The target is a RING-type E3 ubiquitin transferase from Percomorphaceae: MEKNLVEPVPQFIPQHLICPLTKKMFVDPVKTAYGTVYERKAIEEHLKKNQYDPLAGPGNELEMNDIRADQDMKKRVMDHRSRQIRF

The starting design is an 82-residue minibinder: SIAASDALLLKSPAVQARIKELKTTIRNLVKESNSEDLHDMAMQEIIKTGKKTGVSVKALRKAVRPEMKAVNAKLKEIAAAQ

This is the structural model for those sequences.
């Protein structure tokens, strides 16, 4: 009875919170004008080698300065984490 | 660099007319919008024009570089006002 005041809550990660490049929940999501969202470090690494949006395809050019922080996705992730962490 | 197909398309008067419309649209965004999303809004117009004309985003970005400089200057003003 005594250990931990709260039982662990199972972690659910909705697919829309998962970066398509890393297959992990977003930490620092960035968006492109093509409507795609990526983990910042992952898309930056891609852009060092290839200047296109990976999901939109090679004909859809993308430069390092085109990515922007996705504040809406960041909020969604933070809200999800708040619901999963109980004290 | 601009691809050979872009160079041919850019000679077309119809494509040049579309690029002129794109420049006007971006200038109007800069004048009329106070949105932090201004860069993405302008890039979306560039992408739309590319789909209509077949010209690459890279070539269109070069064609509208002065307008994109105005976008970035406006964003700096918006950030400084916050």
């Amino acid at each position: 009875m005594e250990k931990n005041l709260v039982e662990p809550v199972p972690q659910f990660i909705p697919q829309h919170l998962i970066c398509p490049l890393t297959k992990k929940m977003f930490v620092d999501p960035v968006k492109t004008a093509y409507g795609t969202v990526y983990e910042r470090k992952a898309i930056e690494e891609h852009l060092k080698k290839n200047q296109y949006d990976p999901l939109a395809g090679p004909g859809n050019e993308l430069e390092m300065n085109d990515i922007r922080a996705d504040q809406d996705m960041k909020k969604r992730v933070m809200d999800h984490r708040s619901r999963q962490i109980r004290f | 660099s601009i691809a050979a197909s872009d160079a041919l398309l850019l000679k077309s008067p119809a494509v040049q007319a579309r690029i002129k419309e794109l420049k006007t649209t971006i200038r109007n965004l800069v004048k009329e919008s106070n949105s932090e999303d201004l860069h993405d809004m302008a890039m979306q117009e560039i992408i739309k024009t590319g789909k209509k004309t077949g010209v690459s985003v890279k070539a269109l970005r070069k064609a509208v570089r002065p307008e994109m400089k105005a976008v970035n200057a406006k964003l700096k003003e918006i950030a400084a006002a916050q």

The target site comprises K31, T32, I67 and R68 in strands, and A33, Y34, N60, E61, E63, N65 and D66 in loops. All structures and outcomes here are model predictions, untested by experiment.

What does R61E do in binder helix 4, where the arginine has no known partners because the starting design cannot be docked reliably?

Predicted affinity falls. The mutant cannot be placed reliably either, so contacts do not explain the cost of reversing this charge.

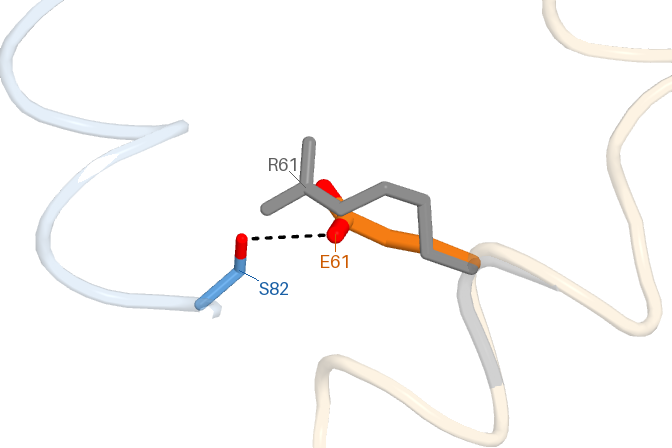
R61E near target S82, with the old binder overlaid on the new pose; the old side chain is gray, the new one orange and target residues blue. Each close-up shows one of several predicted models, with close polar atoms joined by dashes; only those that persist from model to model count as bonds in the text.

How does T24K+H39R+R65K fare, changing residues without established contacts in binder helices 2, 3 and 4?

It is predicted to bind worse than the start. Its position remains uncertain, and the loss cannot be divided among the mutations.

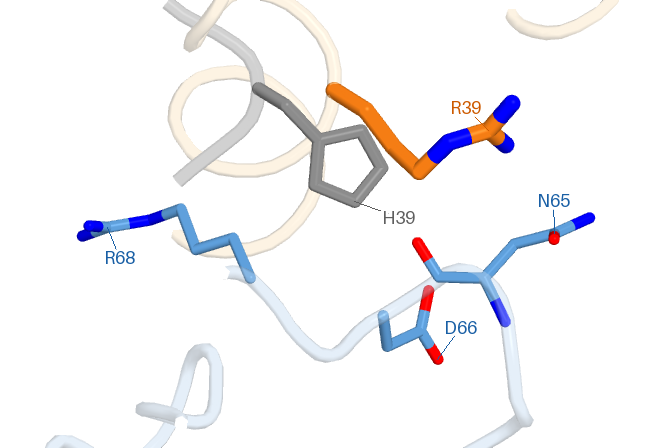
H39R with target N65, D66 and R68.

What follows from H39E+I47Y in helix 3 together with K58N in helix 4, all at binder positions with unknown partners?

This design is expected to reduce affinity. The binder becomes more negative and gains an aromatic ring, but no dependable complex shows whether either matters.

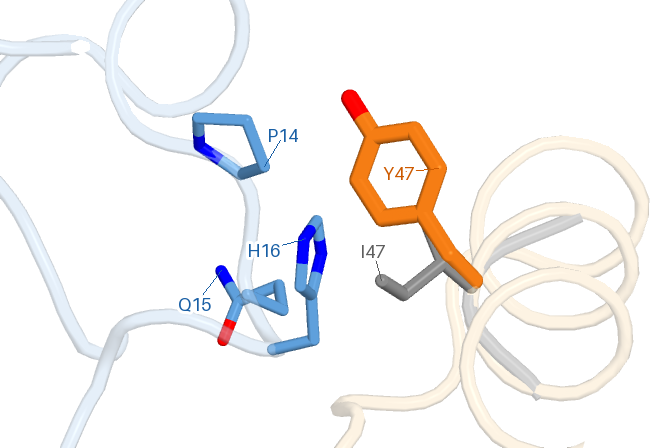
I47Y with target P14, Q15 and H16, the old binder overlaid on the new pose.

What about Q44G, replacing a helix 3 glutamine that has no assigned contact?

By the model, this design is less likely to bind. Docking stays unresolved, though glycine's flexibility may weaken the helix.

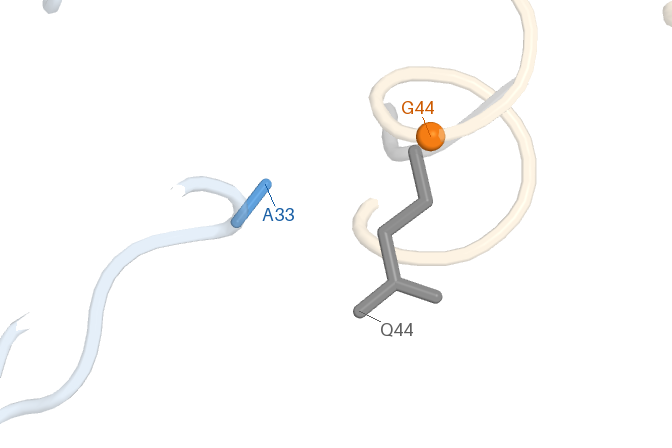
Q44G beside target A33.

How does the binder respond to H39Y+Q44D+I47V, along one face of helix 3 whose contacts are undetermined?

Predicted affinity drops below that of the start. With no trustworthy binding geometry, the cause is unclear.

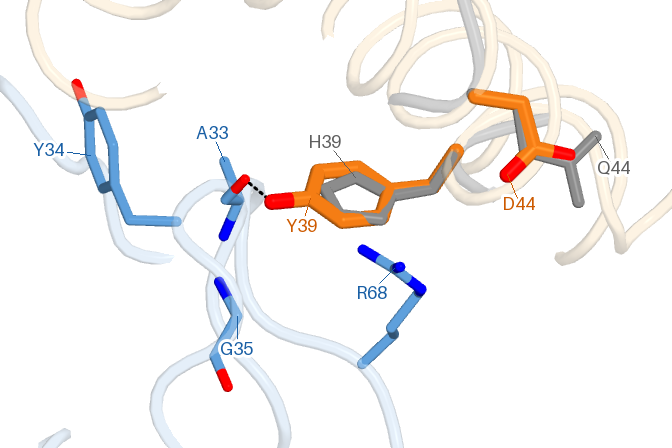
H39Y and Q44D with target A33, Y34, G35 and R68, the old binder overlaid on the new pose.

What does H39K do alone, putting a positive charge in place of a binder histidine with no known partner?

The mutation is expected to reduce affinity. The site has acidic residues, yet no reliable pairing with the lysine emerges.

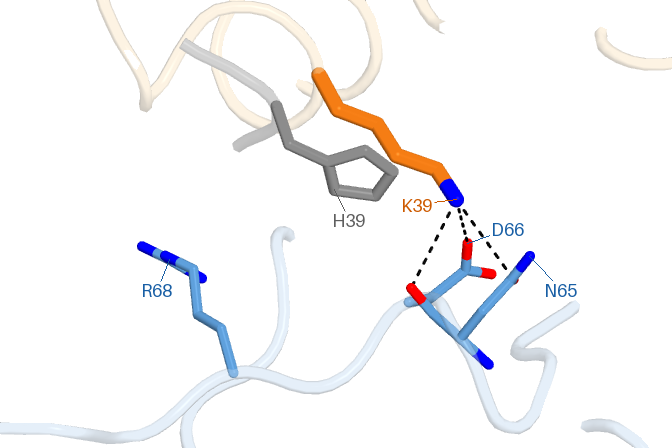
H39K with target N65, D66 and R68.

Where does H39Y+D40E+I47L lead, at helix 3 positions that likewise lack defined contacts?

The design is predicted to bind worse. It keeps an acid at binder position 40 and an aliphatic group at 47, and its placement is too uncertain to explain the loss.

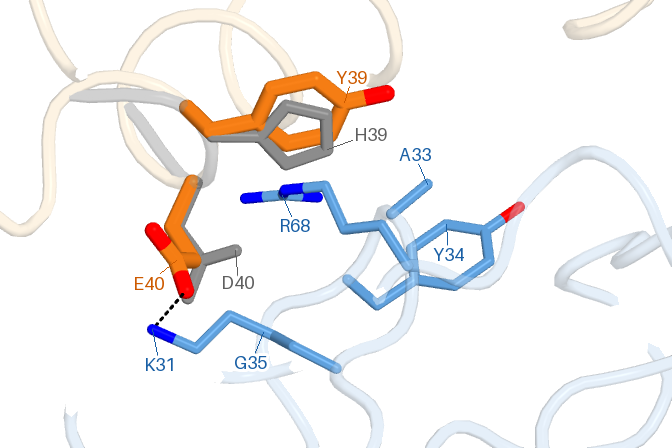
D40E and H39Y with target K31, A33, Y34 and R68, the old binder overlaid on the new pose.

What happens with H39R by itself, the histidine's partners still being unknown?

Predicted affinity falls, and the start remains the running best. As with lysine, a positive charge here does not settle the binder onto the target.

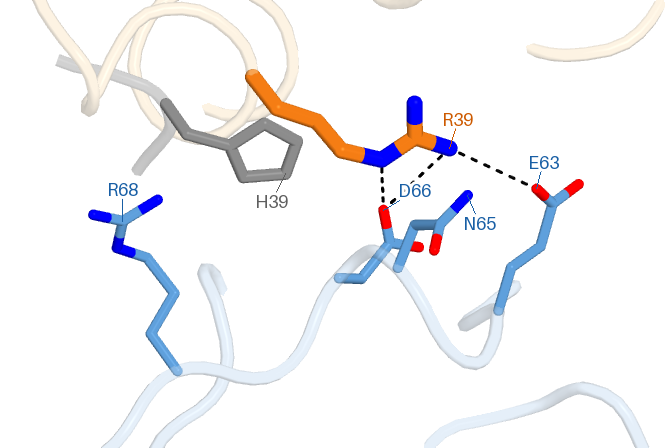
H39R with target E63, N65, D66 and R68.

What does D40F do, exchanging a helix 3 aspartate without established contacts for an aromatic residue?

Predicted affinity rises sharply, and this becomes the running best. The binder now docks in a defined way, with F40 against target K31, T32, A33 and R68. The ring probably covers the alanine and the nonpolar parts of its neighbours, a surface where aspartate would be costly to bury.

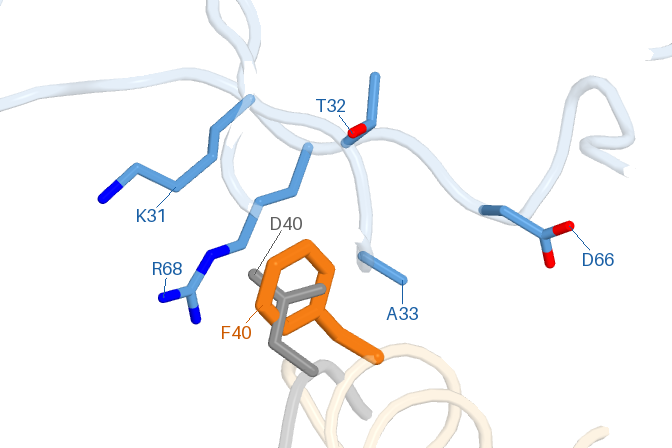
D40F with target K31, T32, A33, D66 and R68.

With D40F carried forward, how does G50S+P66D+N72D fare, at positions in binder helices 3 and 4 that make no persistent target contact?

It is expected to enhance affinity greatly, and all three mutations join the running best. None of the new residues holds a contact either. Elsewhere, binder H39 gains a hydrogen bond to target E63, and binder F40 leaves target K31 for D66 and I67. Binder R61 loses its packing against target E63 and its salt bridge to target D66. Replacing glycine and proline, both poor helix formers, may steady or reshape the scaffold, but no single mutation can be credited.

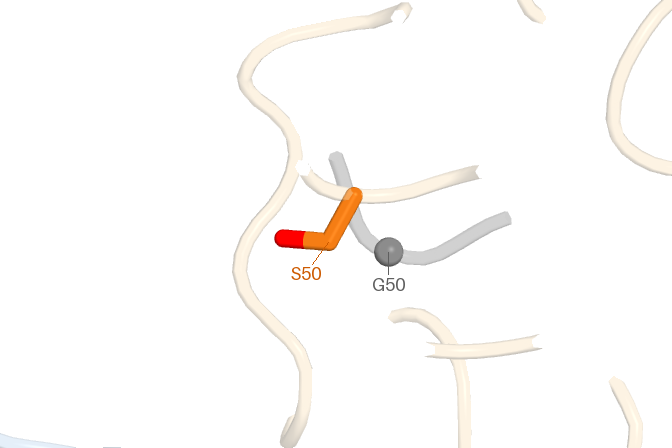
G50S, with no target residue near enough to draw.

Binder F40 rests on target T32, A33, D66, I67 and R68, binder M43 on target A33 and D66, and binder V57 on target Y34. What does F40W+M43L+V57I do?

The design is far less likely to bind, by the model, and no longer docks reliably. All three positions stay hydrophobic, which suggests a problem of shape. Tryptophan may be too large, although the other mutations could also be responsible.

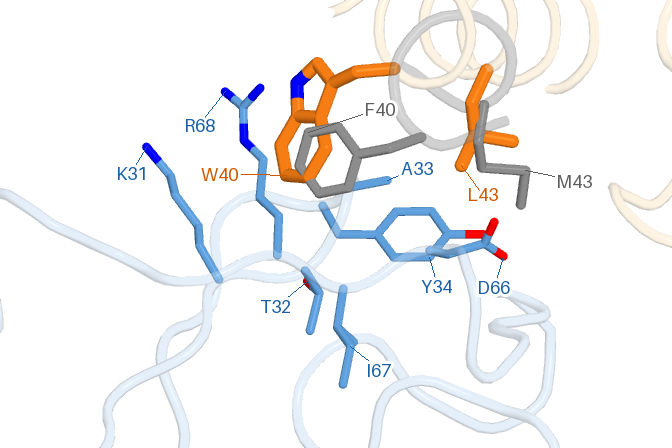
F40W and M43L with target K31 to Y34 and D66 to R68.

What about F40Y+V57I+R61S, which alters that same ring and valine along with binder R61, the salt-bridge partner of target E61 and E63?

Predicted affinity falls steeply, and the binder's position becomes uncertain. Serine cannot replace the arginine's charge, and tyrosine may push a hydroxyl into a snug contact. Neither effect is isolated.

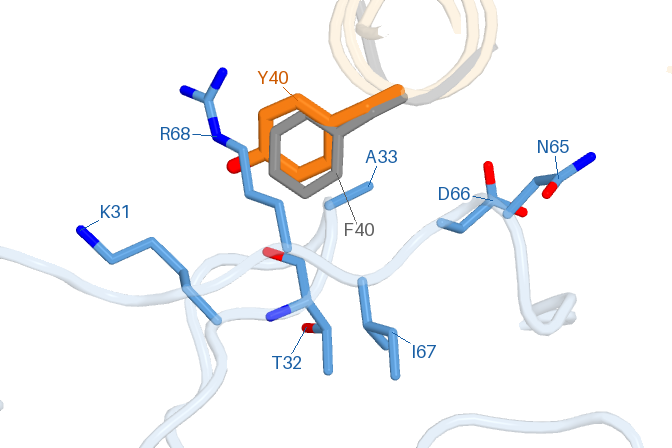
F40Y overlaid on the earlier pose, with target K31 to A33 and N65 to R68.

D37, in a binder loop, lies against target R68 and forms a salt bridge with it. How does D37R fare?

It is predicted to bind much worse. The salt bridge disappears, and R37 sits near the positive target K31, so attraction has probably turned into repulsion. Nearby contacts shift too, with binder H39 giving up target E63 and N65 and leaning on R68.

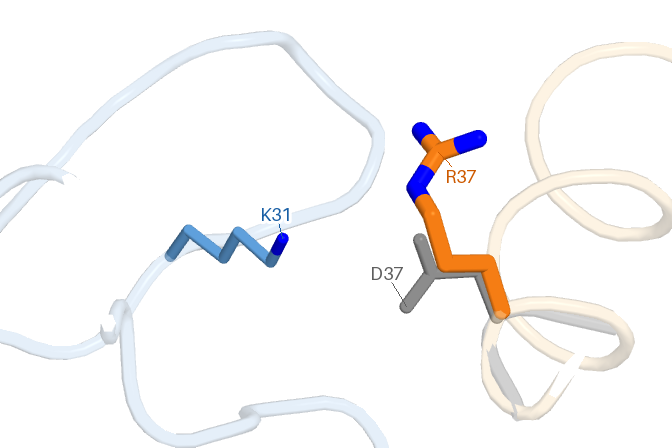
D37R near target K31, the old binder overlaid on the new pose.

What does F40D do, restoring the original aspartate where the binder's ring spans target T32, A33 and D66 to R68?

It is expected to reduce affinity severely. The aspartate only grazes target K31, A33, D66 and R68. Binder D37 switches its salt bridge from target R68 to K31, and binder H39 loses target E63 and N65. This single mutation suggests that the ring both supplies packing and aligns the neighbouring polar contacts.

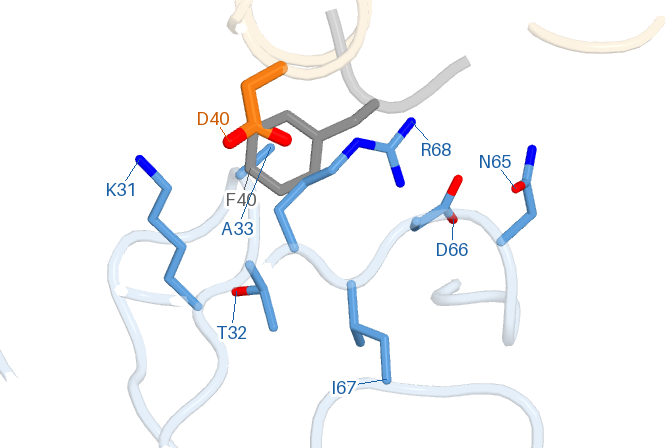
F40D with target K31 to A33 and N65 to R68.

Binder D37 pairs with target R68, while binder M43 and Q44 meet target A33, with M43 also touching target D66. What follows from D37Q+M43Y+Q44E?

By the model, binding becomes much less likely, and no dependable complex remains. Losing the charge pair, crowding target A33 or placing an acid beside it could each contribute.

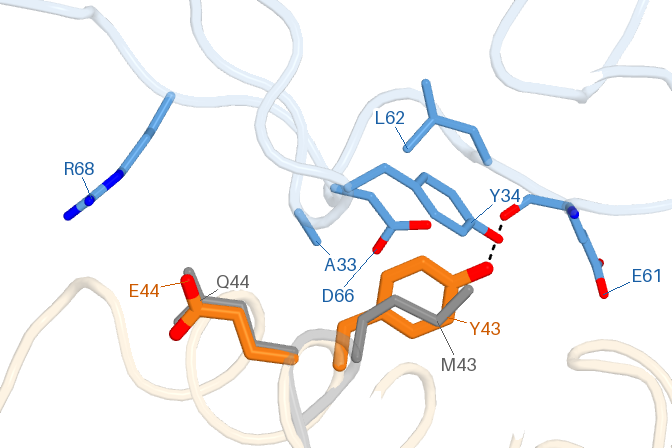
M43Y and Q44E with target A33, Y34, E61, D66 and R68.

Binder H39 now hydrogen-bonds to target E63 and D66 and lies against N65. What does H39R do in this setting?

Predicted affinity falls a long way. Arginine nevertheless forms salt bridges with both acids and still touches target N65. However, binder F40 slips from target D66 and I67 toward K31, and binder M43 loses target A33. The longer side chain may buy its charge pairs at the expense of more valuable packing.

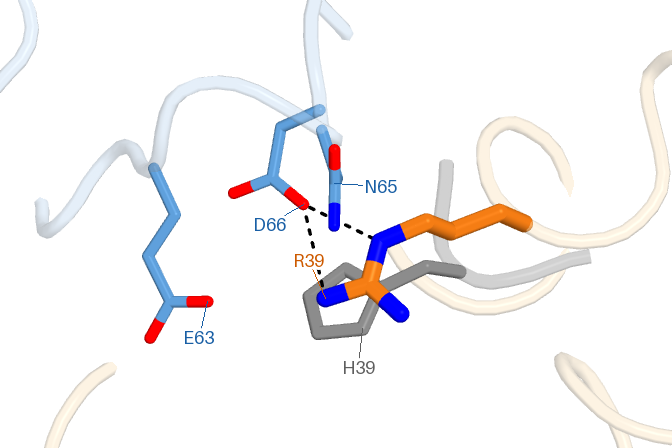
H39R with target E63, N65 and D66.

How does K58H fare, given that this lysine in binder helix 4 lies against target E61?

Predicted affinity is essentially unchanged, so the running best keeps its lysine. Histidine preserves the packing and adds a hydrogen bond to target E61. Binder F40 gains a backbone-to-backbone hydrogen bond with target N65, while binder V57 loses target Y34. These changes may roughly cancel.

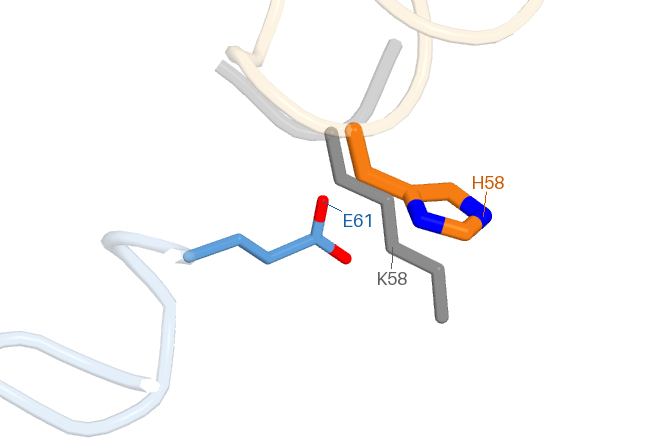
K58H beside target E61.

What does D37H+M43L+R61D do, when the old residues respectively pair with target R68, touch target A33 and D66, and bridge target E61 and E63?

The design is predicted to bind far worse and cannot be placed reliably. Histidine removes the negative charge facing target R68, and aspartate would face two target acids. Poorer charge matching is a plausible cause, though M43L may share the blame.

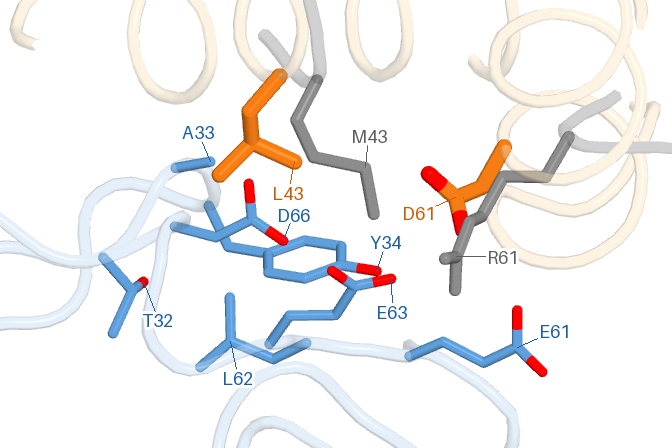
M43L and R61D overlaid on the earlier pose, with target A33, Y34, E61, E63 and D66.

The best design overall, predicted to bind far better than the start, carries D40F+G50S+P66D+N72D: SIAASDALLLKSPAVQARIKELKTTIRNLVKESNSEDLHFMAMQEIIKTSKKTGVSVKALRKAVRDEMKAVDAKLKEIAAAQ

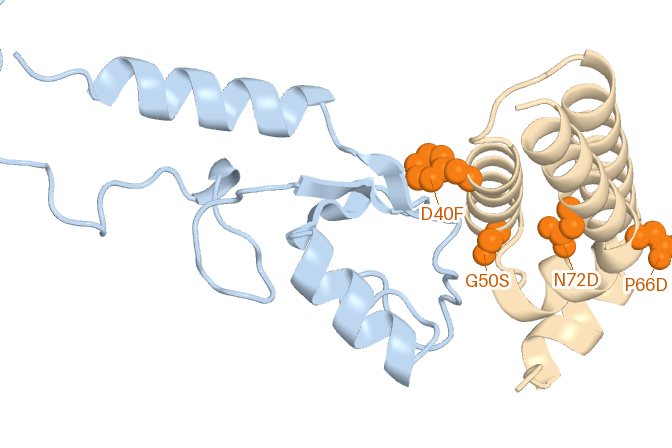
The final complex, with the target pale blue, the binder pale orange and side chains that differ from the start as orange spheres.

The predictions favor an interface built around phenylalanine at binder position 40, covering target T32, A33, D66, I67 and R68. Beside it they favor an acid at binder position 37 for target R68, and histidine at 39 for hydrogen bonds to target E63 and D66. Single mutations support all three choices.

A positive side chain at binder position 61 appears to suit target E61 and E63. Binder M43, Q44, I47 and V57 offer mostly nonpolar packing around target A33 and Y34, though their individual roles are less certain. Binder position 58 accepts lysine or histidine. Away from the interface, the predictions favor keeping G50S+P66D+N72D as a set.

They disfavor aspartate at binder position 40, arginine at 37 or 39, and the tested combinations that enlarge the ring at 40 or remove the positive charge at 61. Extra salt bridges seem a poor trade if they disturb the packing around the phenylalanine.